# Substitutions in a minibinder against an SCP2 domain-containing protein

The binder covered a mostly helical surface on an SCP2 domain-containing protein from Nocardiopsaceae. Valines, leucines and a phenylalanine made part of this surface hydrophobic, while lysines, arginines and aspartates added charge.

Target sequence: MSSIDTCLAGIEKVNQRILAQPDEKRRKYIRERSLSVEVPDLETVFDMRLTLDGLVDITHRPADRPAPRAQVRITVASEDLVALAEDRLDAAKAVFGRRVRIDASVGDLLRVRKLL

Starting binder: SKELEAALDEFEVEMDELKAEGGDSKEIDKLKRANKRLKERFKNGGDFKAIVRELIYYQDLFDELKREHRANQ

Predicted starting complex, target first:
């Protein structure tokens, strides 16, 4: 089990990878979206927005506090989140193996794959 | 959806291109058959999100075949 602070550091690592992408790639594949990352073992949800400037407005809340439903909703255990962020776990294999659940539109799933 | 249909068609084109470059025909043909099954499920009104998840998995396997081909050039 990884801490909230370790998960936030992992999210920031993912943000740095997004920001390292060329501007043209980001404009092609990024659509402004609300995101939620639910981490059940921490009983915590991280809320943020995906923008051309990367992941912004990153906050967290207890899982039982209501919030508007995000457009892209991810569910992942804290240790898997950190492993994905540290590139120790392949995202496509994690989704296929049900280690990560992503609820998003078909188009958003295809675009995120191209971006990451 | 229109986006999913385009992605399935594009993947077939990419696999044909690698095969023409001398990529591993046996492994590429396995992925082409898998993509054909996804197209059939798409045409028959299958669960589009499940189809996308499987497509992404097959695309990841295909990317491995591309990397192996380039390493052997």
């Amino acid at each position: 089990m990884s801490s909230i602070d370790t998960c936030l550091a992992g999210i920031e690592k993912v943000n740095q990878r997004i920001l390292a992408q060329p501007d043209e790639k980001r404009r092609k594949y990024i659509r402004e979206r609300s995101l939620s990352v639910e981490v059940p073992d921490l009983e915590t949800v991280f809320d943020m927005r995906l923008t051309l400037d990367g992941l912004v407005d990153i906050t967290h809340r207890p899982a039982d506090r209501p919030a508007p439903r995000a457009q892209v909703r991810i569910t992942v255990a804290s240790e898997d989140l950190v492993a994905l962020a540290e590139d120790r776990l392949d995202a496509a294999k994690a989704v296929f193996g049900r280690r990560v659940r992503i609820d998003a539109s078909v188009g958003d799933l295809l675009r995120v794959r191209k971006l990451l | 959806s229109k986006e999913l249909e385009a992605a399935l068609d594009e993947f077939e084109v990419e696999m044909d291109e690698l095969k023409a470059e001398g990529g591993d025909s046996k492994e590429i043909d396995k992925l082409k058959r898998a993509n054909k099954r996804l197209k059939e499920r798409f045409k028959n009104g299958g669960d589009f999100k499940a189809i996308v998840r499987e497509l992404i998995y097959y695309q990841d396997l295909f990317d491995e075949l591309k990397r192996e081909h380039r390493a052997n050039q």

The 73-residue binder met the target mainly through helix 3, with help from helix 1. Residues numbered 90 and above are the target's, and all others named here are the binder's. Every structure, and every verdict on how a substitution affected binding, came from computation rather than experiment.

## Leucine in place of Ile56

The binder's Ile56, on helix 3, rested against the target's Leu109 and Arg113. With leucine there, predicted affinity rose sharply, and this mutant became the best design so far. Leu56 lay against Arg113, while Gln59 lost a backbone hydrogen bond to that arginine. These contacts did not explain the gain, though leucine's greater preference for helices may have contributed.

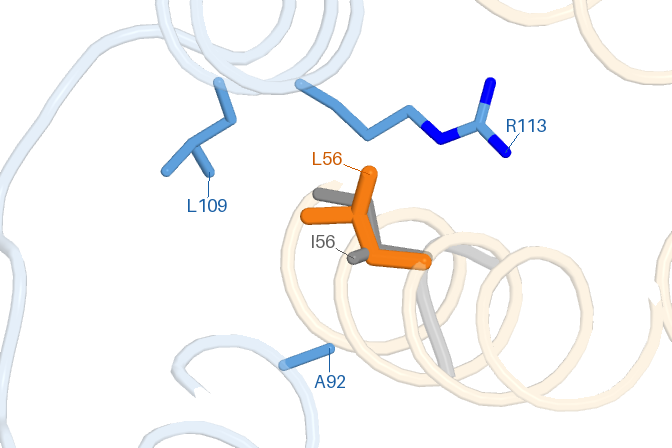
Leucine (orange) in place of Ile56 (gray), with the target's Ala92, Leu109 and Arg113 in blue. Here and below, any dashes link polar atoms that lie close in one sampled model; the text counts only contacts that most of the models share.

## Serine in place of Asp60

One turn along, Asp60 touched the target's Ala92 and sat near the like charge of Asp90. Serine left predicted affinity about the same and was not kept. It only grazed Asp90, Ala92 and Lys93, so lost contact may have offset any relief from repulsion.

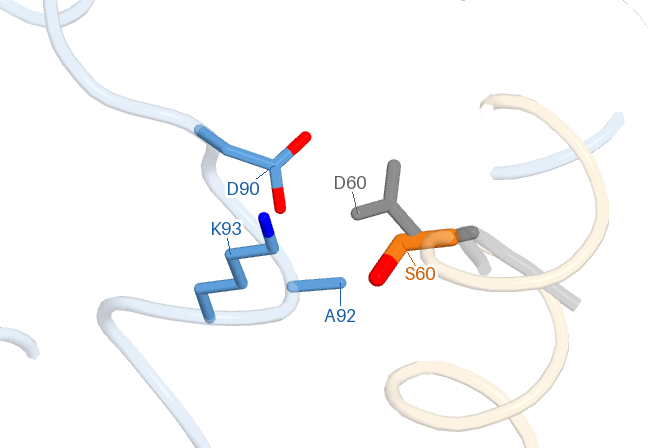
Serine in place of Asp60, near the target's Asp90, Ala92 and Lys93.

## Histidine in place of Gln59

Gln59, on helix 3, leaned on the target's Arg113. The modelled interaction got much weaker with histidine. No reliable bound arrangement emerged, but a rigid ring might fit beside the arginine less easily than a flexible amide.

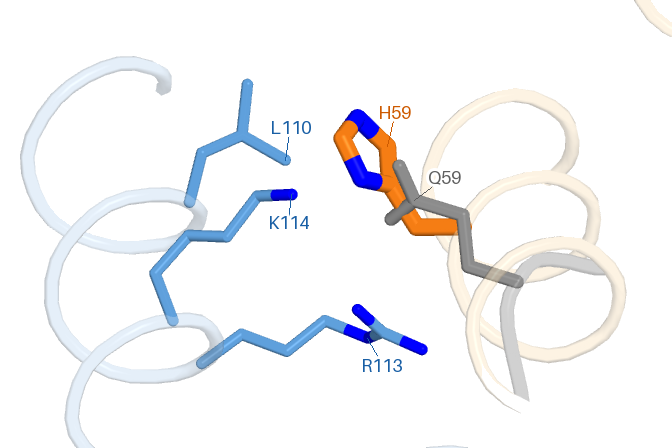
Histidine in place of Gln59, with the target's Leu110, Arg113 and Lys114.

## Tryptophan in place of Glu10 and phenylalanine in place of Glu54

Glu10, on helix 1, formed a salt bridge with the target's Lys114, and Glu54, on helix 3, touched Phe96. Making both aromatic was computed to be strongly unfavorable. The mutant could not be placed with confidence. Lost charge pairing or added bulk could have been responsible, and neither substitution was tested alone.

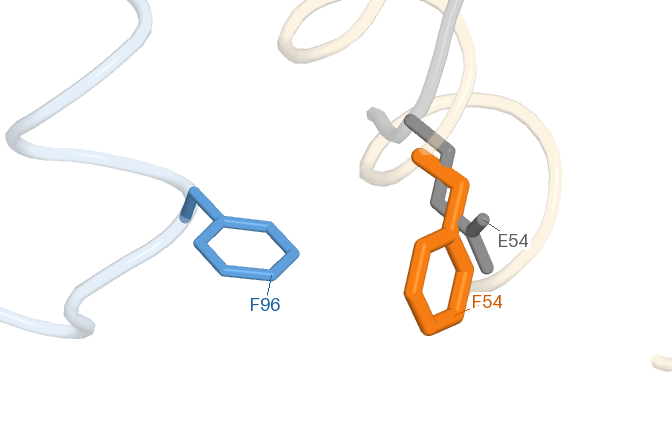
Phenylalanine in place of Glu54, beside the target's Phe96.

## Aspartate in place of Glu64

Glu64, late in helix 3, had no persistent contact with the target. Shortening it to aspartate was computed to be neutral, and glutamate stayed. Asp64 did form a salt bridge with the target's Lys93, but exposed charge pairs often gain little because water competes for both partners.

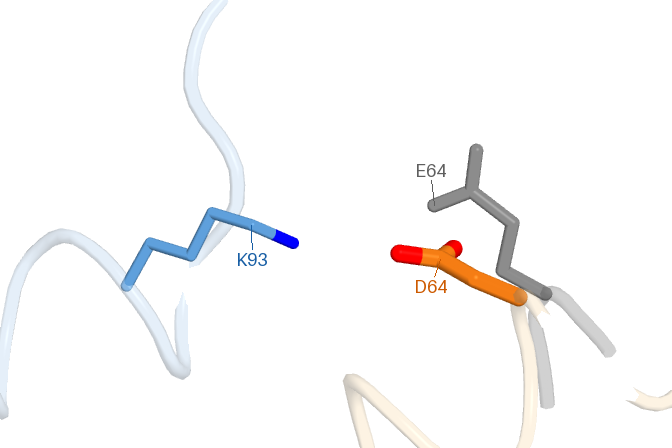
Aspartate in place of Glu64, with the target's Lys93.

## Tyrosine in place of Leu56

Leu56 lay against the target's Arg113. When tyrosine replaced it, predicted affinity fell steeply. The model offered no trustworthy contacts. Since even isoleucine and leucine differed greatly here, the site was probably selective for shape and too tight for a large ring.

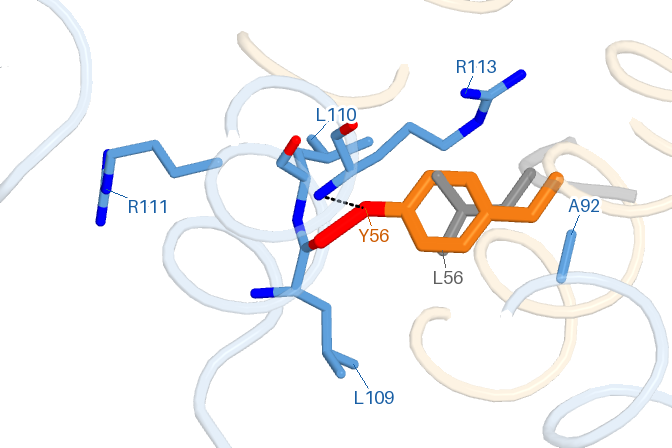
Tyrosine in place of Leu56, among the target's Ala92, Leu109, Leu110, Arg111 and Arg113.

## Methionine in place of Gln59

This mutant exchanged Gln59, the neighbor of the target's Arg113, for a nonpolar side chain of similar length. The substitution was computed to be highly unfavorable, and the binder's placement became uncertain. Methionine is flexible, so the result suggested that glutamine's amide itself mattered.

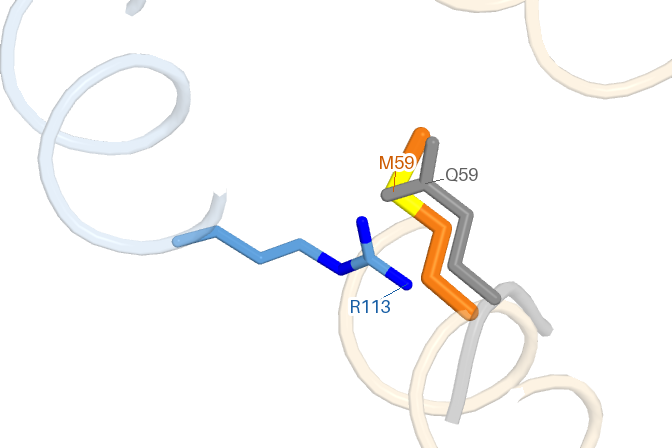
Methionine in place of Gln59, beside the target's Arg113.

## Isoleucine in place of Arg53

Arg53, on helix 3, touched the target's Val95 and hydrogen-bonded to the backbone of Ile102. With isoleucine, the modelled interaction got much stronger, and the substitution was carried forward. Ile53 gave up the hydrogen bond but contacted both Val95 and Phe96. A compact hydrocarbon probably suited this hydrophobic patch better than a charged group that is costly to remove from water.

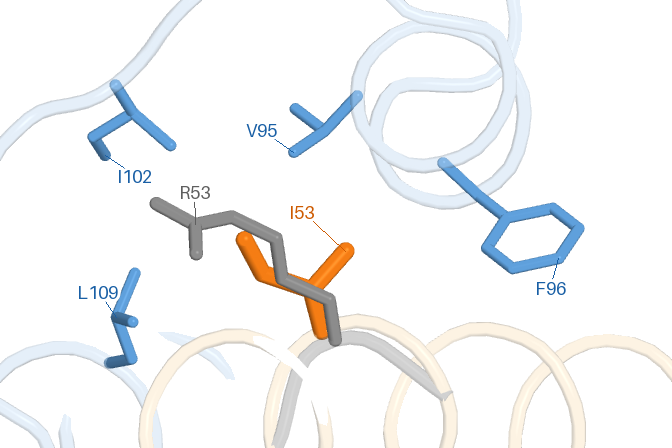
Isoleucine in place of Arg53, with the target's Val95, Phe96, Ile102 and Leu109.

## Glutamate in place of Phe48 and serine in place of Asp60

Phe48, early in helix 3, only brushed the target's Val106. Asp60, still near Asp90 and against Ala92, now also paired with Lys93. Predicted affinity rose with the two substitutions, and both entered the best design so far.

Glu48 and Ser60 made only glancing contacts, and Lys49 lost its hydrogen bond to the target's Ala104 backbone, so no new contact accounted for the gain. Removing an exposed hydrophobic ring or easing repulsion from Asp90 might have helped. Serine alone had been neutral, but in an earlier design, which left the credit unresolved.

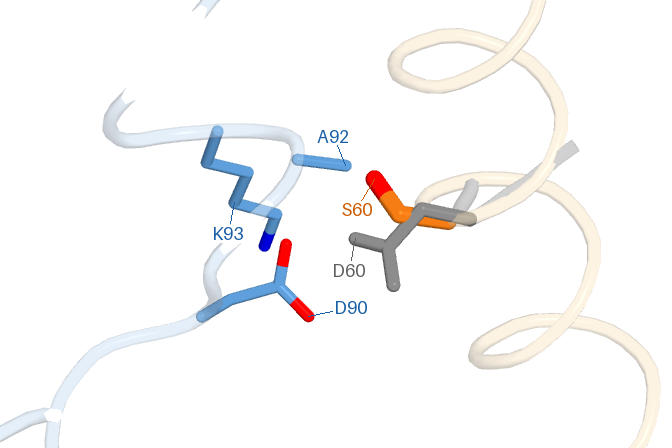
Serine in place of Asp60, beside the target's Asp90, Ala92 and Lys93.

## Valine in place of Ile53

Ile53 sat against the target's Val95 and Phe96. The modelled interaction held steady with valine, and isoleucine was retained. Val53 reached the same residues, suggesting that a slightly smaller branched side chain covered the patch adequately.

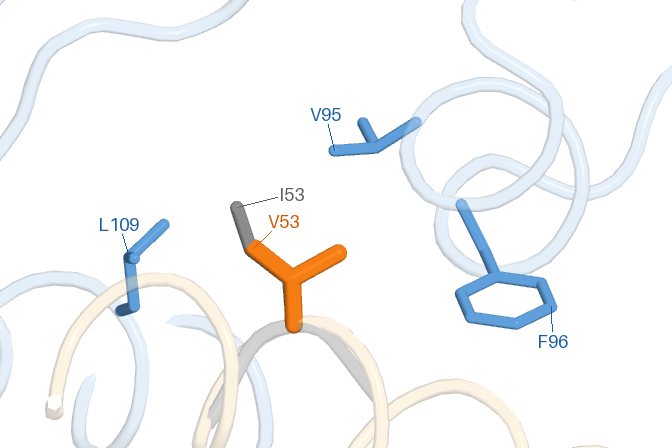
Valine in place of Ile53, with the target's Val95, Phe96 and Leu109.

## Lysine in place of Glu48 and glutamate in place of Leu61

On helix 3, Glu48 scarcely reached the target's Val106, and Leu61 skimmed Lys93. Together the substitutions left predicted affinity essentially unchanged, and neither was adopted. Lys48 remained peripheral, Glu61 formed a salt bridge with Lys93, and hydrogen bonds appeared from Lys49 to Ala104 and from Ser60 to Asp90. These polar contacts apparently added little, unless opposing effects canceled.

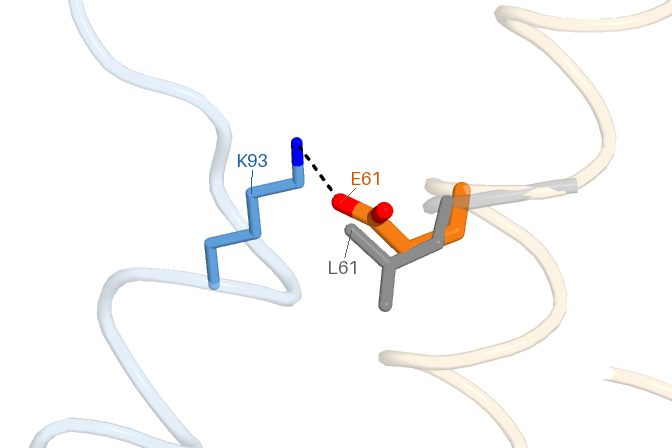
Glutamate in place of Leu61, near the target's Lys93.

## Phenylalanine in place of Tyr57

Tyr57, midway along helix 3, lay against the target's Lys93 and Phe96. Removing its hydroxyl was computed to be neutral, so tyrosine stayed. Phe57 preserved both contacts, which implied that the ring did the useful work.

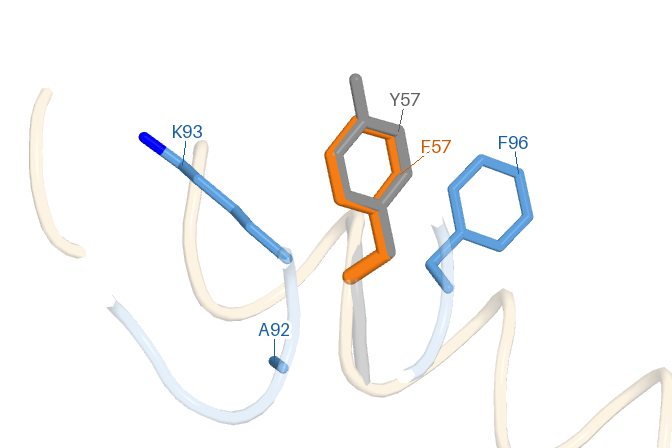
Phenylalanine in place of Tyr57, with the target's Ala92, Lys93 and Phe96.

## Glycine in place of Ile53 and glutamine in place of Tyr57

Between them, Ile53 and Tyr57 covered the target's Lys93, Val95 and Phe96. Replacing both made the modelled interaction far weaker. Gly53 had no lasting contact, and Gln57 kept only Phe96. Val52 lost the target's Leu110, and Glu64 lost a salt bridge it had by then formed with Lys93. New hydrogen bonds from Lys49 and Gln59 did not compensate. Reduced hydrophobic coverage and glycine's tendency to destabilize helices were plausible causes, though the substitutions were not separated.

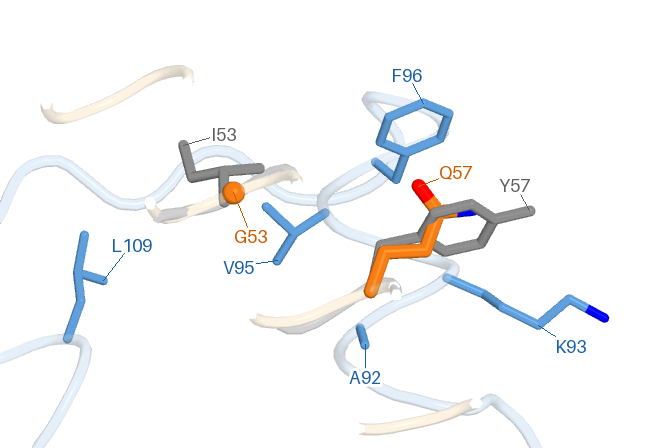
Glycine in place of Ile53 and glutamine in place of Tyr57, with the target's Ala92, Lys93, Val95, Phe96 and Leu109.

## Glutamine in place of Glu64

In the best design so far, Glu64 paired with the target's Lys93. Predicted affinity hardly moved with glutamine, which was not kept. Gln64 had no consistent target contact, again suggesting that this salt bridge was dispensable.

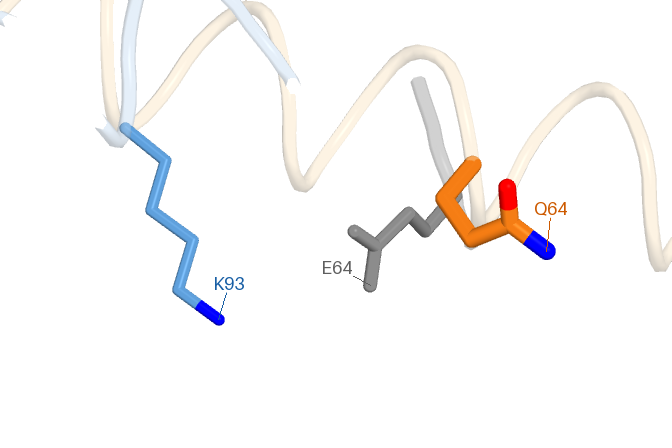
Glutamine in place of Glu64, with the target's Lys93.

## Tryptophan in place of Tyr57 and glutamate in place of Gln59

Tyr57 contacted the target's Lys93 and Phe96, and Gln59 contacted Arg113. In this double mutant, predicted affinity fell by a wide margin. Both new residues kept those partners, Glu59 added a salt bridge to Arg113, and Lys49 and Ser60 gained hydrogen bonds. However, Asp63 lost its own bridge to Arg113, and Ala7 parted from the target's Leu110. The larger ring may have shifted the binder, or Glu59 may have competed with Asp63, but neither could be singled out.

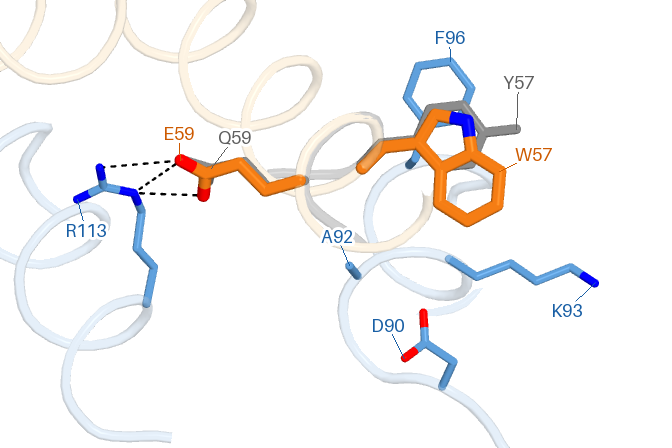
Tryptophan in place of Tyr57 and glutamate in place of Gln59, with the target's Asp90, Ala92, Lys93, Phe96 and Arg113.

## Asparagine in place of Lys49

Lys49, early in helix 3, formed a salt bridge with the target's Asp103. The modelled interaction was about as strong with asparagine, and lysine remained. Asn49 hydrogen-bonded to the Ala104 backbone instead, so one polar contact may have stood in for another.

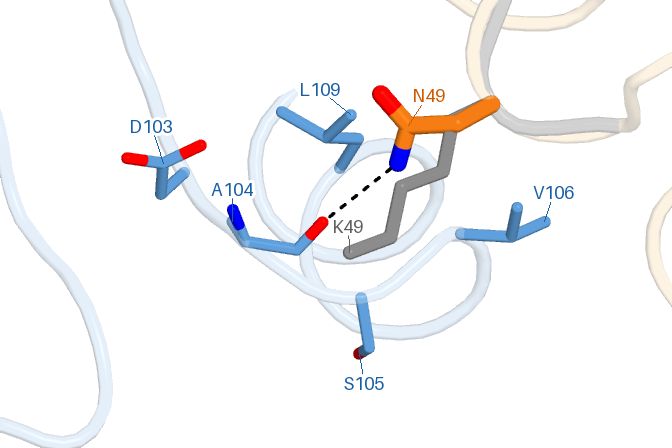
Asparagine in place of Lys49, near the target's Asp103, Ala104, Ser105, Val106 and Leu109.

## Valine in place of Ser60

Ser60 lightly touched the target's Asp90, Ala92 and Lys93. Valine was computed to be unfavorable. It pressed against Asp90 and Lys93, probably screening their charges from water without offering a polar partner, as serine or aspartate could.

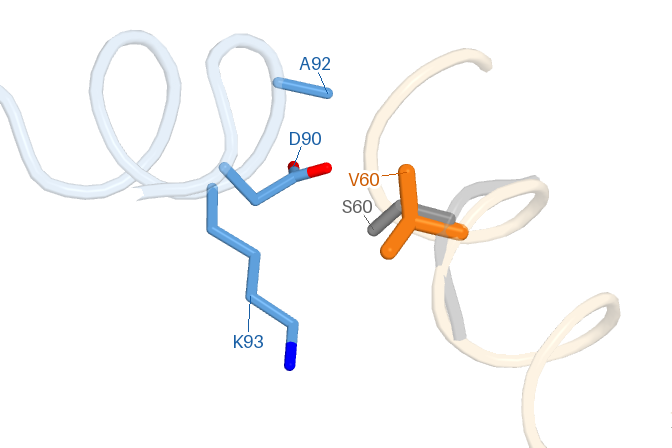
Valine in place of Ser60, with the target's Asp90, Ala92 and Lys93.

## Glutamine in place of Glu12 and aspartate in place of Glu48

Glu12, on helix 1, made no regular contact, while Glu48 grazed the target's Val106. The pair of substitutions was computed to be neutral and was set aside. Neither position changed its contacts, although Lys49 regained its hydrogen bond to Ala104. Both sites seemed too peripheral for such conservative changes to matter.

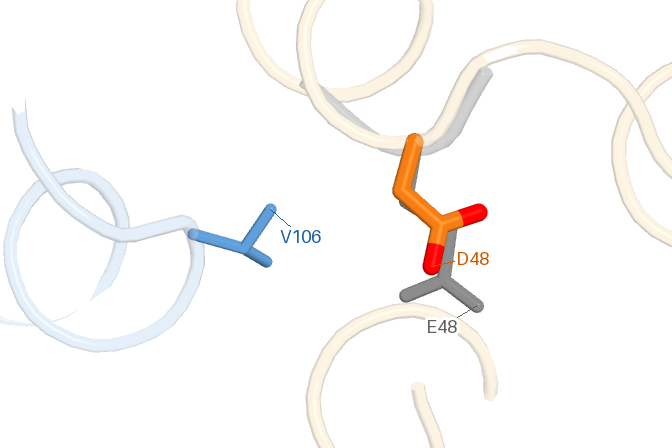
Aspartate in place of Glu48, near the target's Val106.

## Glutamate in place of Asp63

Asp63, on helix 3, formed a salt bridge with the target's Arg113. Lengthening it to glutamate preserved predicted affinity, and aspartate stayed. Glu63 made the same bridge, presumably because the flexible side chains accommodated the extra length.

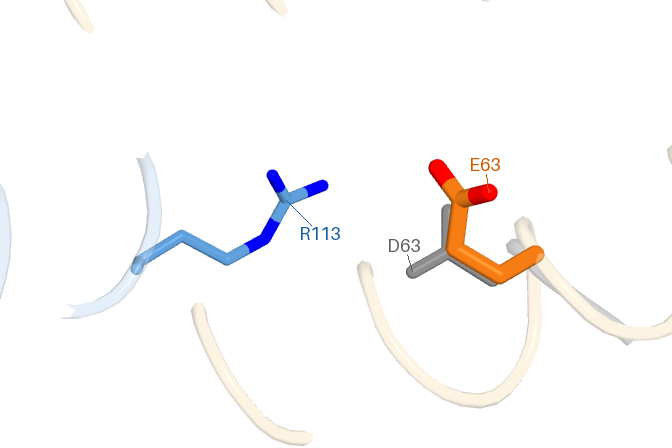
Glutamate in place of Asp63, beside the target's Arg113.

## The final design and what this target wants

The best design overall carried glutamate in place of Phe48, isoleucine in place of Arg53, leucine in place of Ile56 and serine in place of Asp60. Its predicted affinity was far above that of the starting binder.

Final sequence: SKELEAALDEFEVEMDELKAEGGDSKEIDKLKRANKRLKERFKNGGDEKAIVIELLYYQSLFDELKREHRANQ

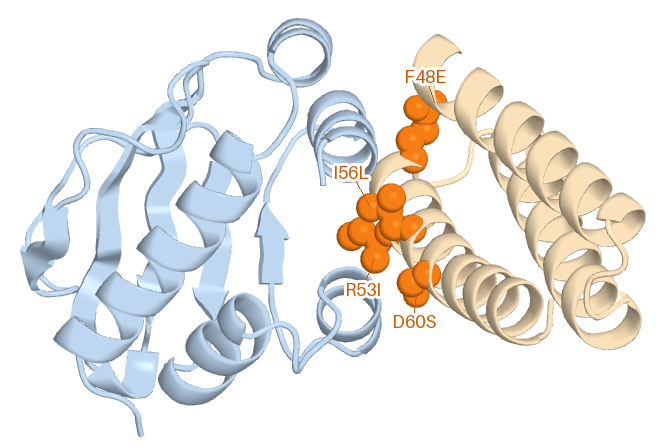
The whole final complex, with the target pale blue, the binder pale orange and the side chains that differ from the start as orange spheres.

The predictions favored a closely fitted hydrophobic face on the binder's helix 3. Position 53 did best with isoleucine or valine against the target's Val95 and Phe96. Position 56 preferred leucine, which met Leu109 and Arg113 in the final model, and position 57 accepted tyrosine or phenylalanine against Lys93 and Phe96. Beside that face, glutamine was favored at 59, next to Arg113. The binder's Val52 and Ala7 added nonpolar contact and Glu3 paired with Arg111, but these were never varied.

Around the edge, the predictions tolerated either charge at 48 and favored a small polar residue at 60. Either acid served at 63, and salt bridges from 49, 61 or 64 brought no clear computed advantage. The models argued against arginine at 53, isoleucine or tyrosine at 56, histidine or methionine at 59, and valine at 60. As pairs, they also disfavored aromatics at 10 and 54, glycine at 53 with glutamine at 57, and tryptophan at 57 with glutamate at 59.